A nanobody against a D-alanyl carrier protein

The site on this D-alanyl carrier protein from Eubacteriales posed a problem of mixed chemistry. A binder had to cover exposed hydrophobic side chains on a helical surface while accommodating the polar and charged groups among them. The starting design was a nanobody of 120 residues. All structures and binding effects described here were predicted by computation, and none was measured.

Target sequence: MEEQIIAMLGDICGADPGEIQPDTALFDEGILDSFGLVQLIVALEEAFGVALDPAELERAQMATPDAIAATVRAAQG

Starting nanobody: QVQLQESGGGLVQAGGSLRLSCAASGSSISDHVMGWYRQAPGKQRELLASISPYGRTFYADSVKDRFTISRDNAKNTVYLQINSLKPEDTAVYYCNSLFDTGYGPFLVYWGQGTQVTVSS

Predicted structure:
């Protein structure tokens, strides 16, 4: 899961996936912004069959690849 | 507090065009990421296009040659030009805004939608 999320971030945000670690601070390092977040949410919903409502998400839940993975797993039940 | 209202939908013949508008009130959307989605009966809502505060655009592959998103911050309004319409474009079209405050939850607003119906 985490490797898929890092690949999505590379594609969506134009970042080098090799420079993204599971604990990389995506917003603080300028890799992920609101524009990329919209696309990432759609990609996660499609890839993992989940519903992610950005109005119910905390910024911290999307701040690292590990946090994103935990958020997706929680949405899967 | 942002309220979004879509307009410009309606019945149109295949091959036709419409210009959808999304007027925002309550607060400025100039720093928001704006988007257009659609939902057809029995289908999941899909992202069609989005535009950043700085004018970067994204389009879904299914529409990128036919649809154009734009924004007019002075009018607090976002547009979707939809050309070369096909019957499969029939759906309710929704405007959306998202703002990252830098902390806590994201601020997200949806319009109520405008129906687009494309006849063959």
């Amino acid at each position: 899961m985490e490797e898929q999320i890092i690949a999505m971030l590379g594609d969506i945000c134009g970042a080098d996936p090799g420079e993204i670690q599971p604990d990389t601070a995506l917003f603080d390092e300028g890799i992920l912004d609101s524009f990329g977040l919209v696309q990432l949410i759609v990609a996660l919903e499609e890839a993992f069959g989940v519903a992610l409502d950005p109005a119910e998400l905390e910024r911290a839940q999307m701040a690292t690849p590990d946090a994103i993975a935990a958020t997706v797993r929680a949405a899967q039940g | 507090q942002v309220q979004l209202q879509e307009s410009g939908g309606g019945l149109v013949q295949a091959g036709g065009s419409l210009r959808l508008s999304c007027a925002a009130s309550g607060s400025s959307i100039s720093d928001h990421v704006m988007g257009w989605y659609r939902q057809a009966p029995g289908k999941q809502r899909e992202l069609l296009a989005s535009i950043s505060p700085y004018g970067r655009t994204f389009y879904a592959d299914s529409v990128k040659d036919r649809f154009t998103i734009s924004r007019d911050n002075a009018k607090n309004t976002v547009y979707l030009q939809i050309n070369s319409l096909k019957p499969e474009d029939t759906a309710v079209y929704y405007c959306n805004s998202l703002f990252d405050t830098g902390y806590g939850p994201f601020l997200v607003y949806w319009g109520q939608g405008t129906q687009v119906t494309v006849s063959s």

Numbering ran sequentially along each chain and followed no antibody scheme. Each mutant was made from, and compared with, the best design so far, termed the incumbent. Substituted residues always belonged to the binder, and the residues they touched to the target.

(1) The first mutant changed leucine 98 to isoleucine and glycine 102 to glutamate, both in CDR3. Leu98 had packed against Ser34 and Pro54, while Gly102 grazed Arg59. Predicted binding was reduced. Ile98 kept Pro54 but lost Ser34, perhaps through its different branching, and Glu102 formed no salt bridge.

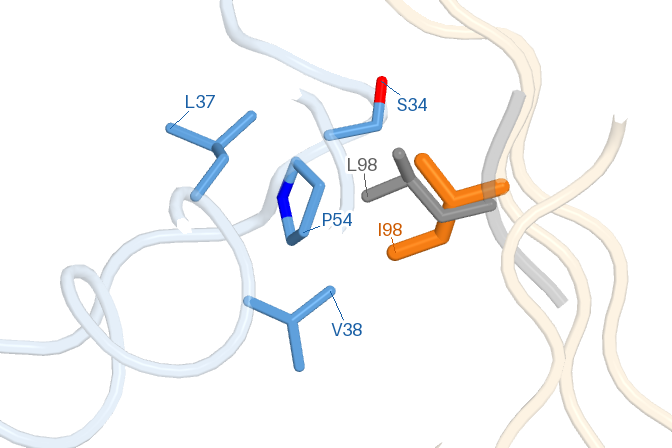
Leucine 98 to isoleucine near target Ser34 and Pro54, with the old side chain gray, the new one orange and target residues blue. These views use one predicted model apiece and draw its polar contacts as dashes; the text goes by what most predictions agree on, which may be fewer bonds.

(2) Proline 105 to leucine accompanied phenylalanine 106 to valine, also in CDR3. Pro105 had brushed Ala55, Leu57 and Glu58, whereas Phe106 lay against Phe27, Leu37, Pro54, Leu57 and Arg59. The mutant was predicted to bind far more loosely than the incumbent. Both new residues made only glancing contacts, and binder Leu98 lost Pro54. Valine was probably too short to replace the ring.

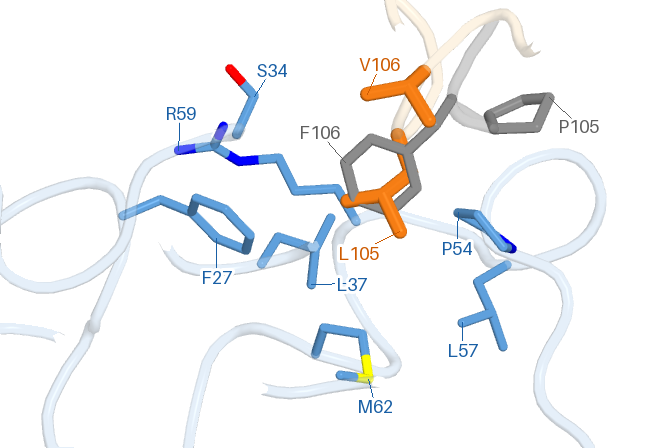
Phenylalanine 106 to valine and proline 105 to leucine near target Phe27, Leu37 and Pro54.

(3) The same two residues, with the same contacts, were next changed by proline 105 to alanine and phenylalanine 106 to tyrosine. With these applied, computed binding went up, and the mutant became the incumbent. Ala105 grazed Leu57, Tyr106 packed only against Leu37, and binder Leu98 lost Ser34. Tyrosine preserved an aromatic ring, but these sparser contacts did not explain the gain.

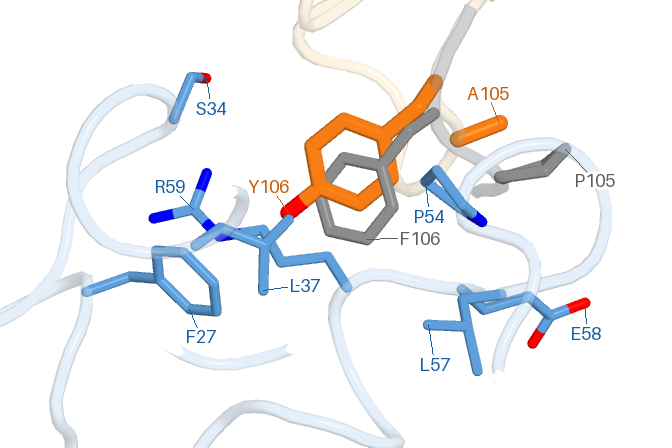
Phenylalanine 106 to tyrosine and proline 105 to alanine near target Leu37 and Leu57.

(4) Threonine 57 to leucine in CDR2 was paired with aspartate 100 to tyrosine in CDR3. The old residues had lightly touched Phe35 and Ser34, respectively. Modelled binding seemed far weaker than the incumbent's, and no reliable complex emerged. Removing an acid near target Arg59 was one possible cause.

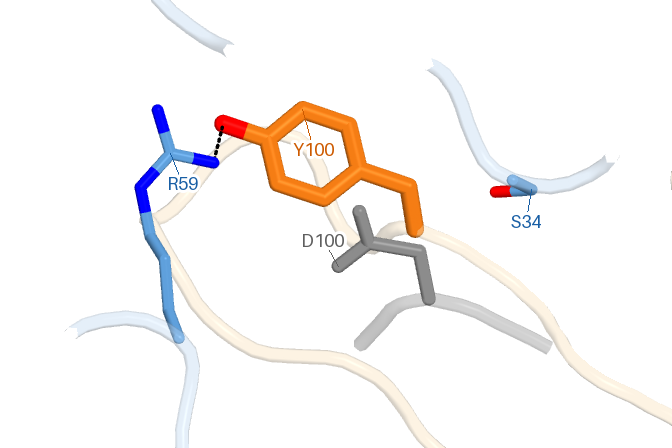
Aspartate 100 to tyrosine near target Ser34 and Arg59.

(5) This mutant combined glycine 104 to tyrosine with tyrosine 106 to phenylalanine. Gly104, in CDR3, had shared a backbone hydrogen bond with Arg59, and Tyr106 had rested on Leu37. Predicted binding was essentially unchanged, so the incumbent stayed. The backbone bond survived, and Phe106 covered Phe27, Leu37 and Arg59. Binder Leu98 and Asp100 also gained packing on Ser34 and Arg59, respectively, so more contact evidently did not guarantee a better design.

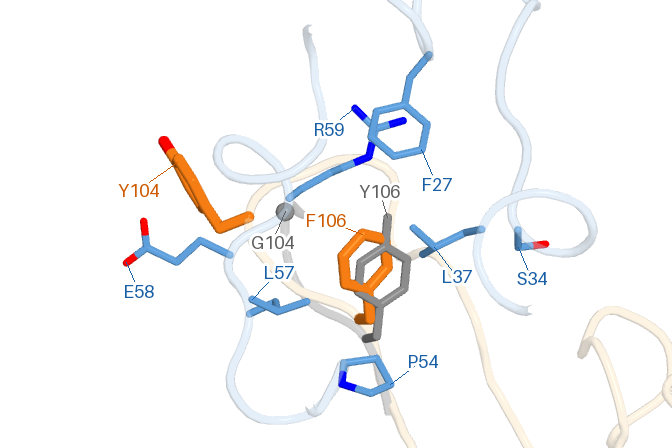
Tyrosine 106 to phenylalanine and glycine 104 to tyrosine near target Phe27, Leu37 and Arg59.

(6) Arginine 56 to asparagine in CDR2 came with tyrosine 106 to glutamine, replacing residues that packed on Phe35 and Leu37, respectively. The prediction was for a much looser binder. Asn56 still met Phe35 and Gln106 hydrogen-bonded to Ser34, but the nanobody shifted, gaining some packing elsewhere while losing the backbone bond to Arg59. A polar amide was probably a poor substitute for a ring on this nonpolar patch.

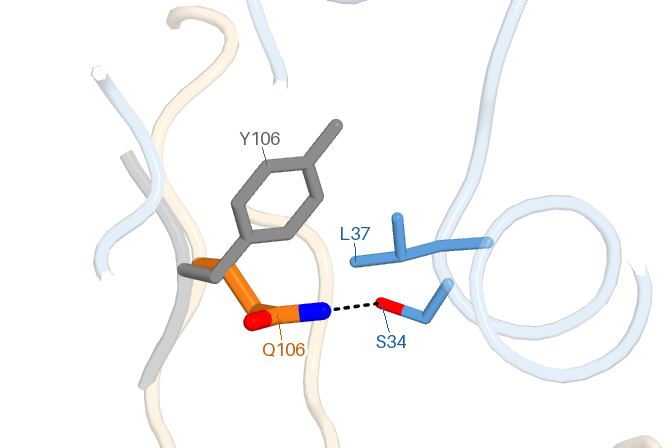
Tyrosine 106 to glutamine near target Ser34 and Leu37, with the old binder superimposed on the new pose.

(7) Phenylalanine 58 to glutamate in CDR2 was joined by tyrosine 106 to aspartate. Binder Phe58 had covered Phe35 and Gln39, and Tyr106 had covered Leu37. With both applied, computed binding fell steeply, and the nanobody could not be placed with confidence. Burying carboxylates against hydrophobic surface would plausibly have been costly.

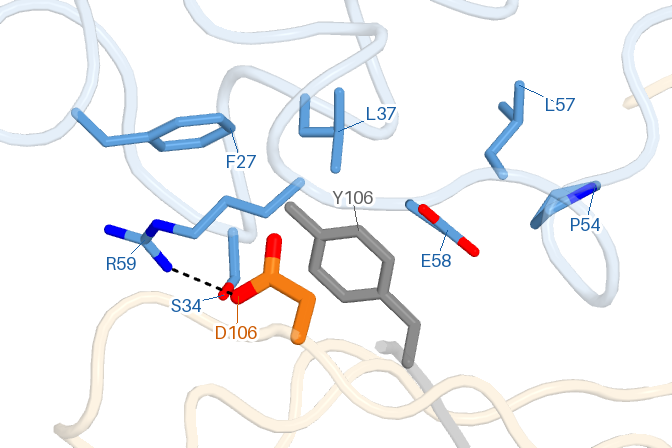
Tyrosine 106 to aspartate near target Phe27 and Leu37.

(8) Arginine 56 to tryptophan and leucine 98 to isoleucine replaced residues lying against Phe35 and Pro54, respectively. Modelled binding appeared far below the incumbent's. Both contacts persisted, leaving the decline unexplained, although Ile98 had now featured in two poorer mutants.

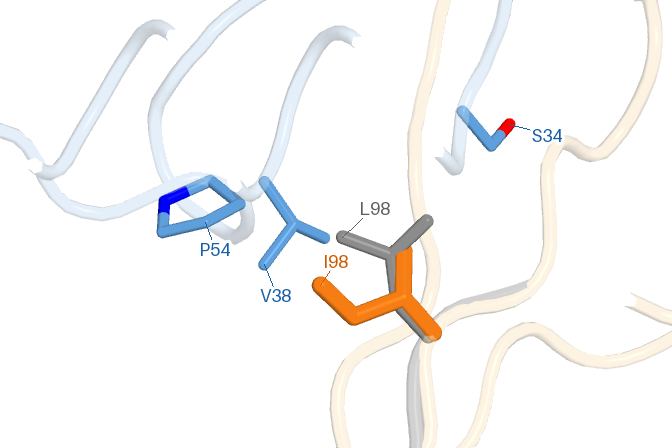
Leucine 98 to isoleucine near target Val38 and Pro54.

(9) Serine 52 to histidine in CDR2 accompanied tyrosine 106 to alanine. Ser52 had sat against Phe35, and Tyr106 against Leu37. Predicted binding was greatly reduced, with no dependable pose. Histidine may have crowded Phe35, while alanine offered little to cover Leu37.

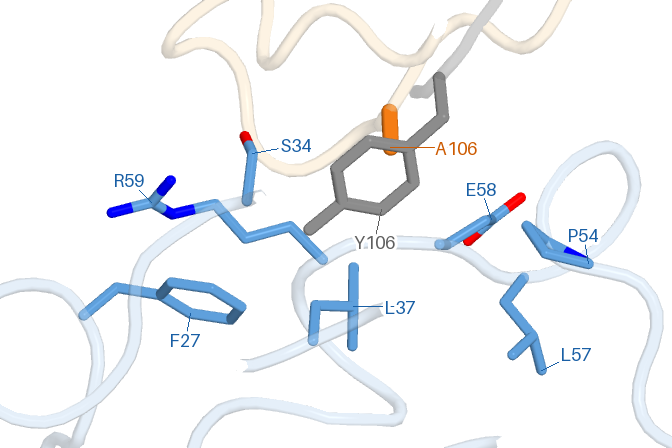
Tyrosine 106 to alanine near target Phe27 and Leu37.

(10) Serine 52 to glycine was combined with aspartate 100 to serine. Ser52 had packed on Phe35, and Asp100 had skimmed Ser34. The mutant was expected to bind far more loosely, and its placement was uncertain. Either the missing side chain beside Phe35 or the missing charge could have been responsible.

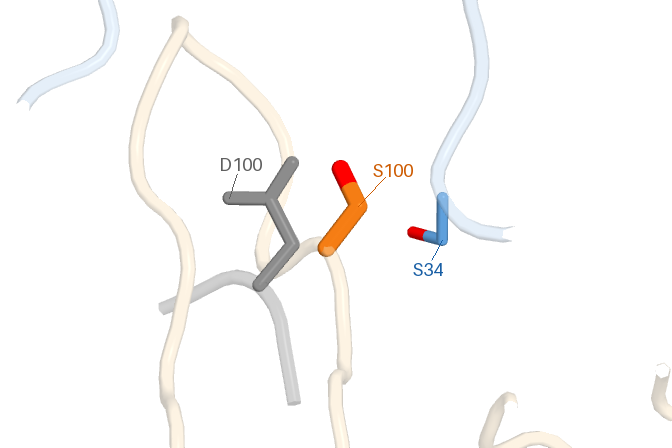
Aspartate 100 to serine near target Ser34.

(11) Serine 52 to threonine and arginine 56 to lysine altered two residues that both lay against Phe35. When they were applied, computed binding dropped sharply and no credible pose remained. Since both substitutions were conservative, this region probably demanded a precise shape, beyond a hydroxyl and a positive charge.

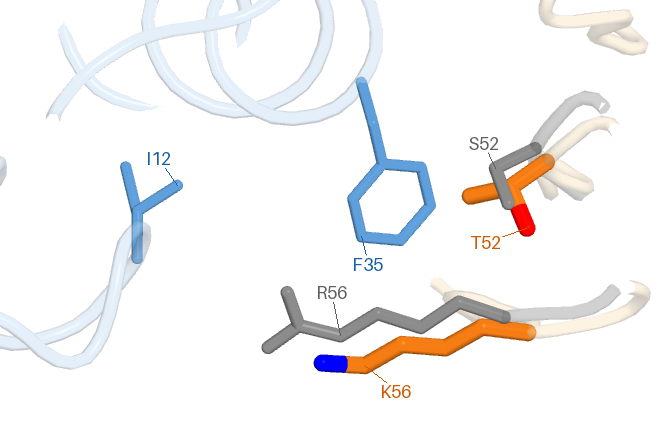
Arginine 56 to lysine and serine 52 to threonine near target Ile12 and Phe35.

(12) Phenylalanine 58 to tyrosine was paired with alanine 105 to threonine. Binder Phe58 had packed on Phe35 and Gln39, while Ala105 grazed Leu57. Modelled binding seemed stronger than the incumbent's, and both substitutions were carried forward. Tyr58 kept both partners, and Thr105 brushed Leu57 and Glu58. The added hydroxyls may have suited these polar margins, though no new hydrogen bond appeared.

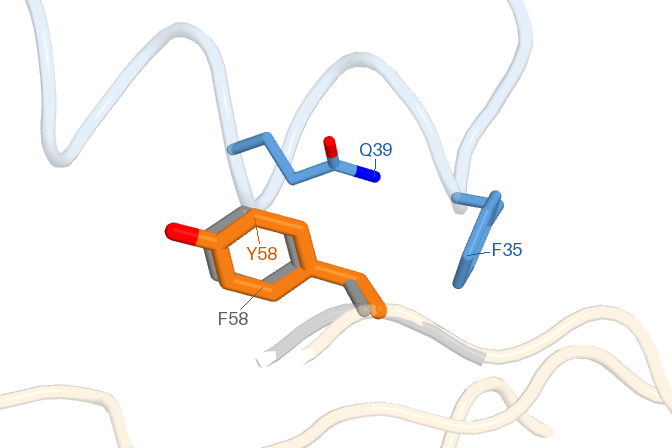
Phenylalanine 58 to tyrosine near target Phe35 and Gln39.

(13) Glycine 104 to glutamine came with valine 108 to tyrosine, both in CDR3. Gly104 had bonded to the Arg59 backbone, and Val108 had packed on Pro54 and Ala55. Predicted binding was much reduced. Those contacts remained, and binder Val33 and Leu98 even gained packing on target Val38, so the interface offered no clear explanation.

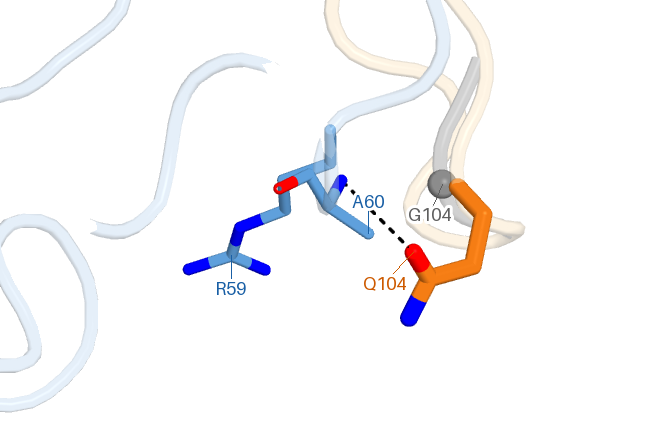
Glycine 104 to glutamine near target Arg59 and Ala60.

(14) Arginine 56 to leucine and leucine 98 to tyrosine again replaced residues against Phe35 and Pro54. The binder was predicted to be far looser than the incumbent. Both contacts survived, Tyr98 added Val38, and binder Tyr106 reached Arg59. The loss of arginine's polar tip or the extra bulk at position 98 may have outweighed this packing.

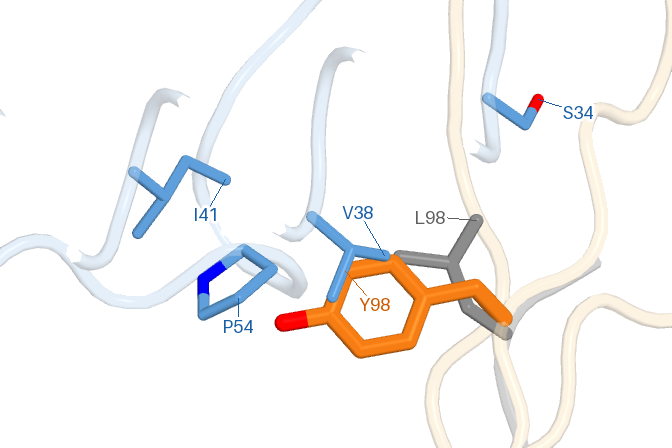
Leucine 98 to tyrosine near target Val38 and Pro54.

(15) Serine 50 to alanine in CDR2 accompanied glycine 104 to asparagine. Ser50 had brushed Phe35 and Val38, and Gly104 had held the backbone bond to Arg59. With these applied, computed binding went down. Yet Ala50 packed on Phe35, and Asn104 kept the bond, packed on Glu58 and Arg59, and added hydrogen bonds to the backbone of Arg59 and Ala60. These richer contacts did not account for the decline.

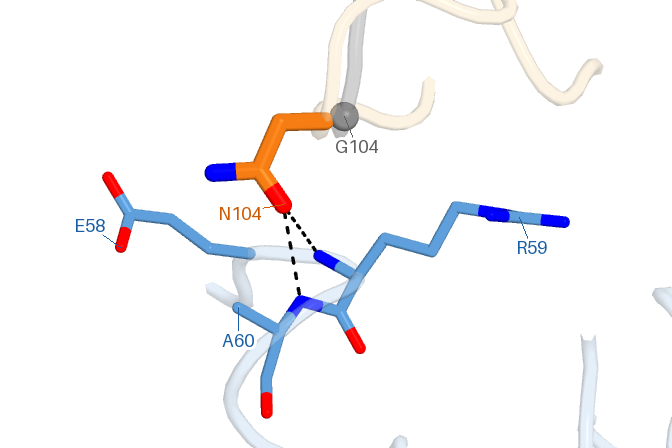
Glycine 104 to asparagine near target Glu58, Arg59 and Ala60.

(16) Tyrosine 54 to glutamate in CDR2 was combined with aspartate 100 to glutamate. Binder Tyr54 had no steady partner, while Asp100 formed a salt bridge with Arg59 in this incumbent. Modelled binding seemed higher, and the mutant was retained. Glu54 likewise made no steady contact, but Glu100 kept the bridge and hydrogen-bonded to Ser34, plausibly through its longer reach. Binder Arg56 also gained a salt bridge with Asp33, and Tyr106 packed on Arg59. Neither substitution could be credited alone.

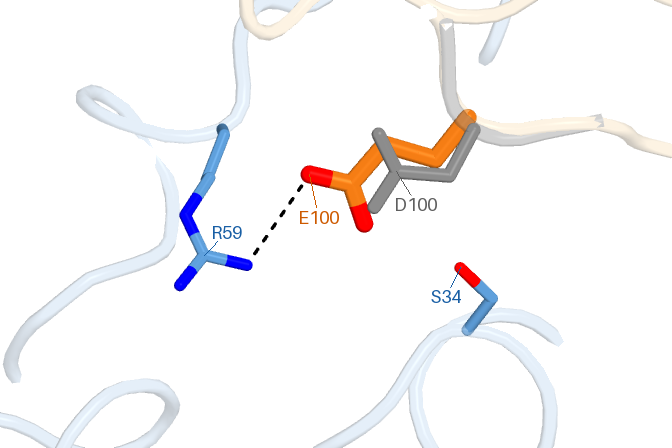
Aspartate 100 to glutamate near target Ser34 and Arg59.

Mutant 16 was the best design overall, carrying Glu54, Tyr58, Glu100, Thr105 and Tyr106. It was predicted to bind far better than the starting nanobody, with a confidently modelled interface.

Final nanobody: QVQLQESGGGLVQAGGSLRLSCAASGSSISDHVMGWYRQAPGKQRELLASISPEGRTYYADSVKDRFTISRDNAKNTVYLQINSLKPEDTAVYYCNSLFETGYGTYLVYWGQGTQVTVSS

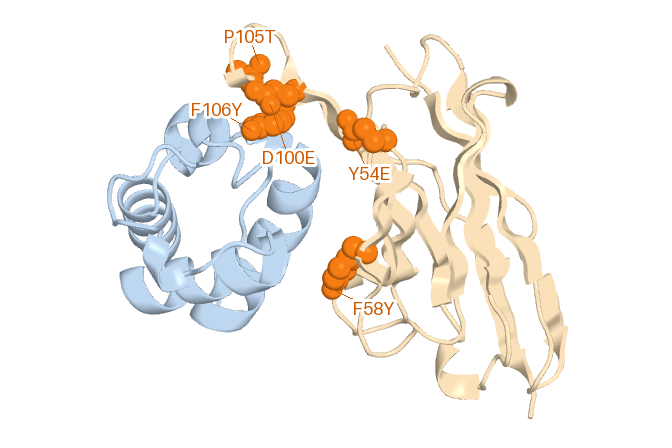
The final complex, with the target pale blue, the binder pale orange and side chains differing from the start as orange spheres.

Because substitutions came in pairs, the preferences of single positions remained inferences. The predictions favored enclosing target Phe35 with binder Val33, Ser52, Arg56 and an aromatic residue at 58, with Arg56 also pairing with target Asp33. They favored an aromatic ring at binder position 106 over target Leu37, and the aliphatic Leu98 and Val108 against target Pro54, while framework Leu47 covered target Val42. Target Arg59 was best served by an acid at binder position 100, preferably glutamate, and a backbone bond from position 104, where nothing tried improved on glycine. The predictions argued against small or nonaromatic polar residues at 106, removing the acid at 100, replacing Ser52, Arg56 or Leu98, and adding bulk merely to increase contact.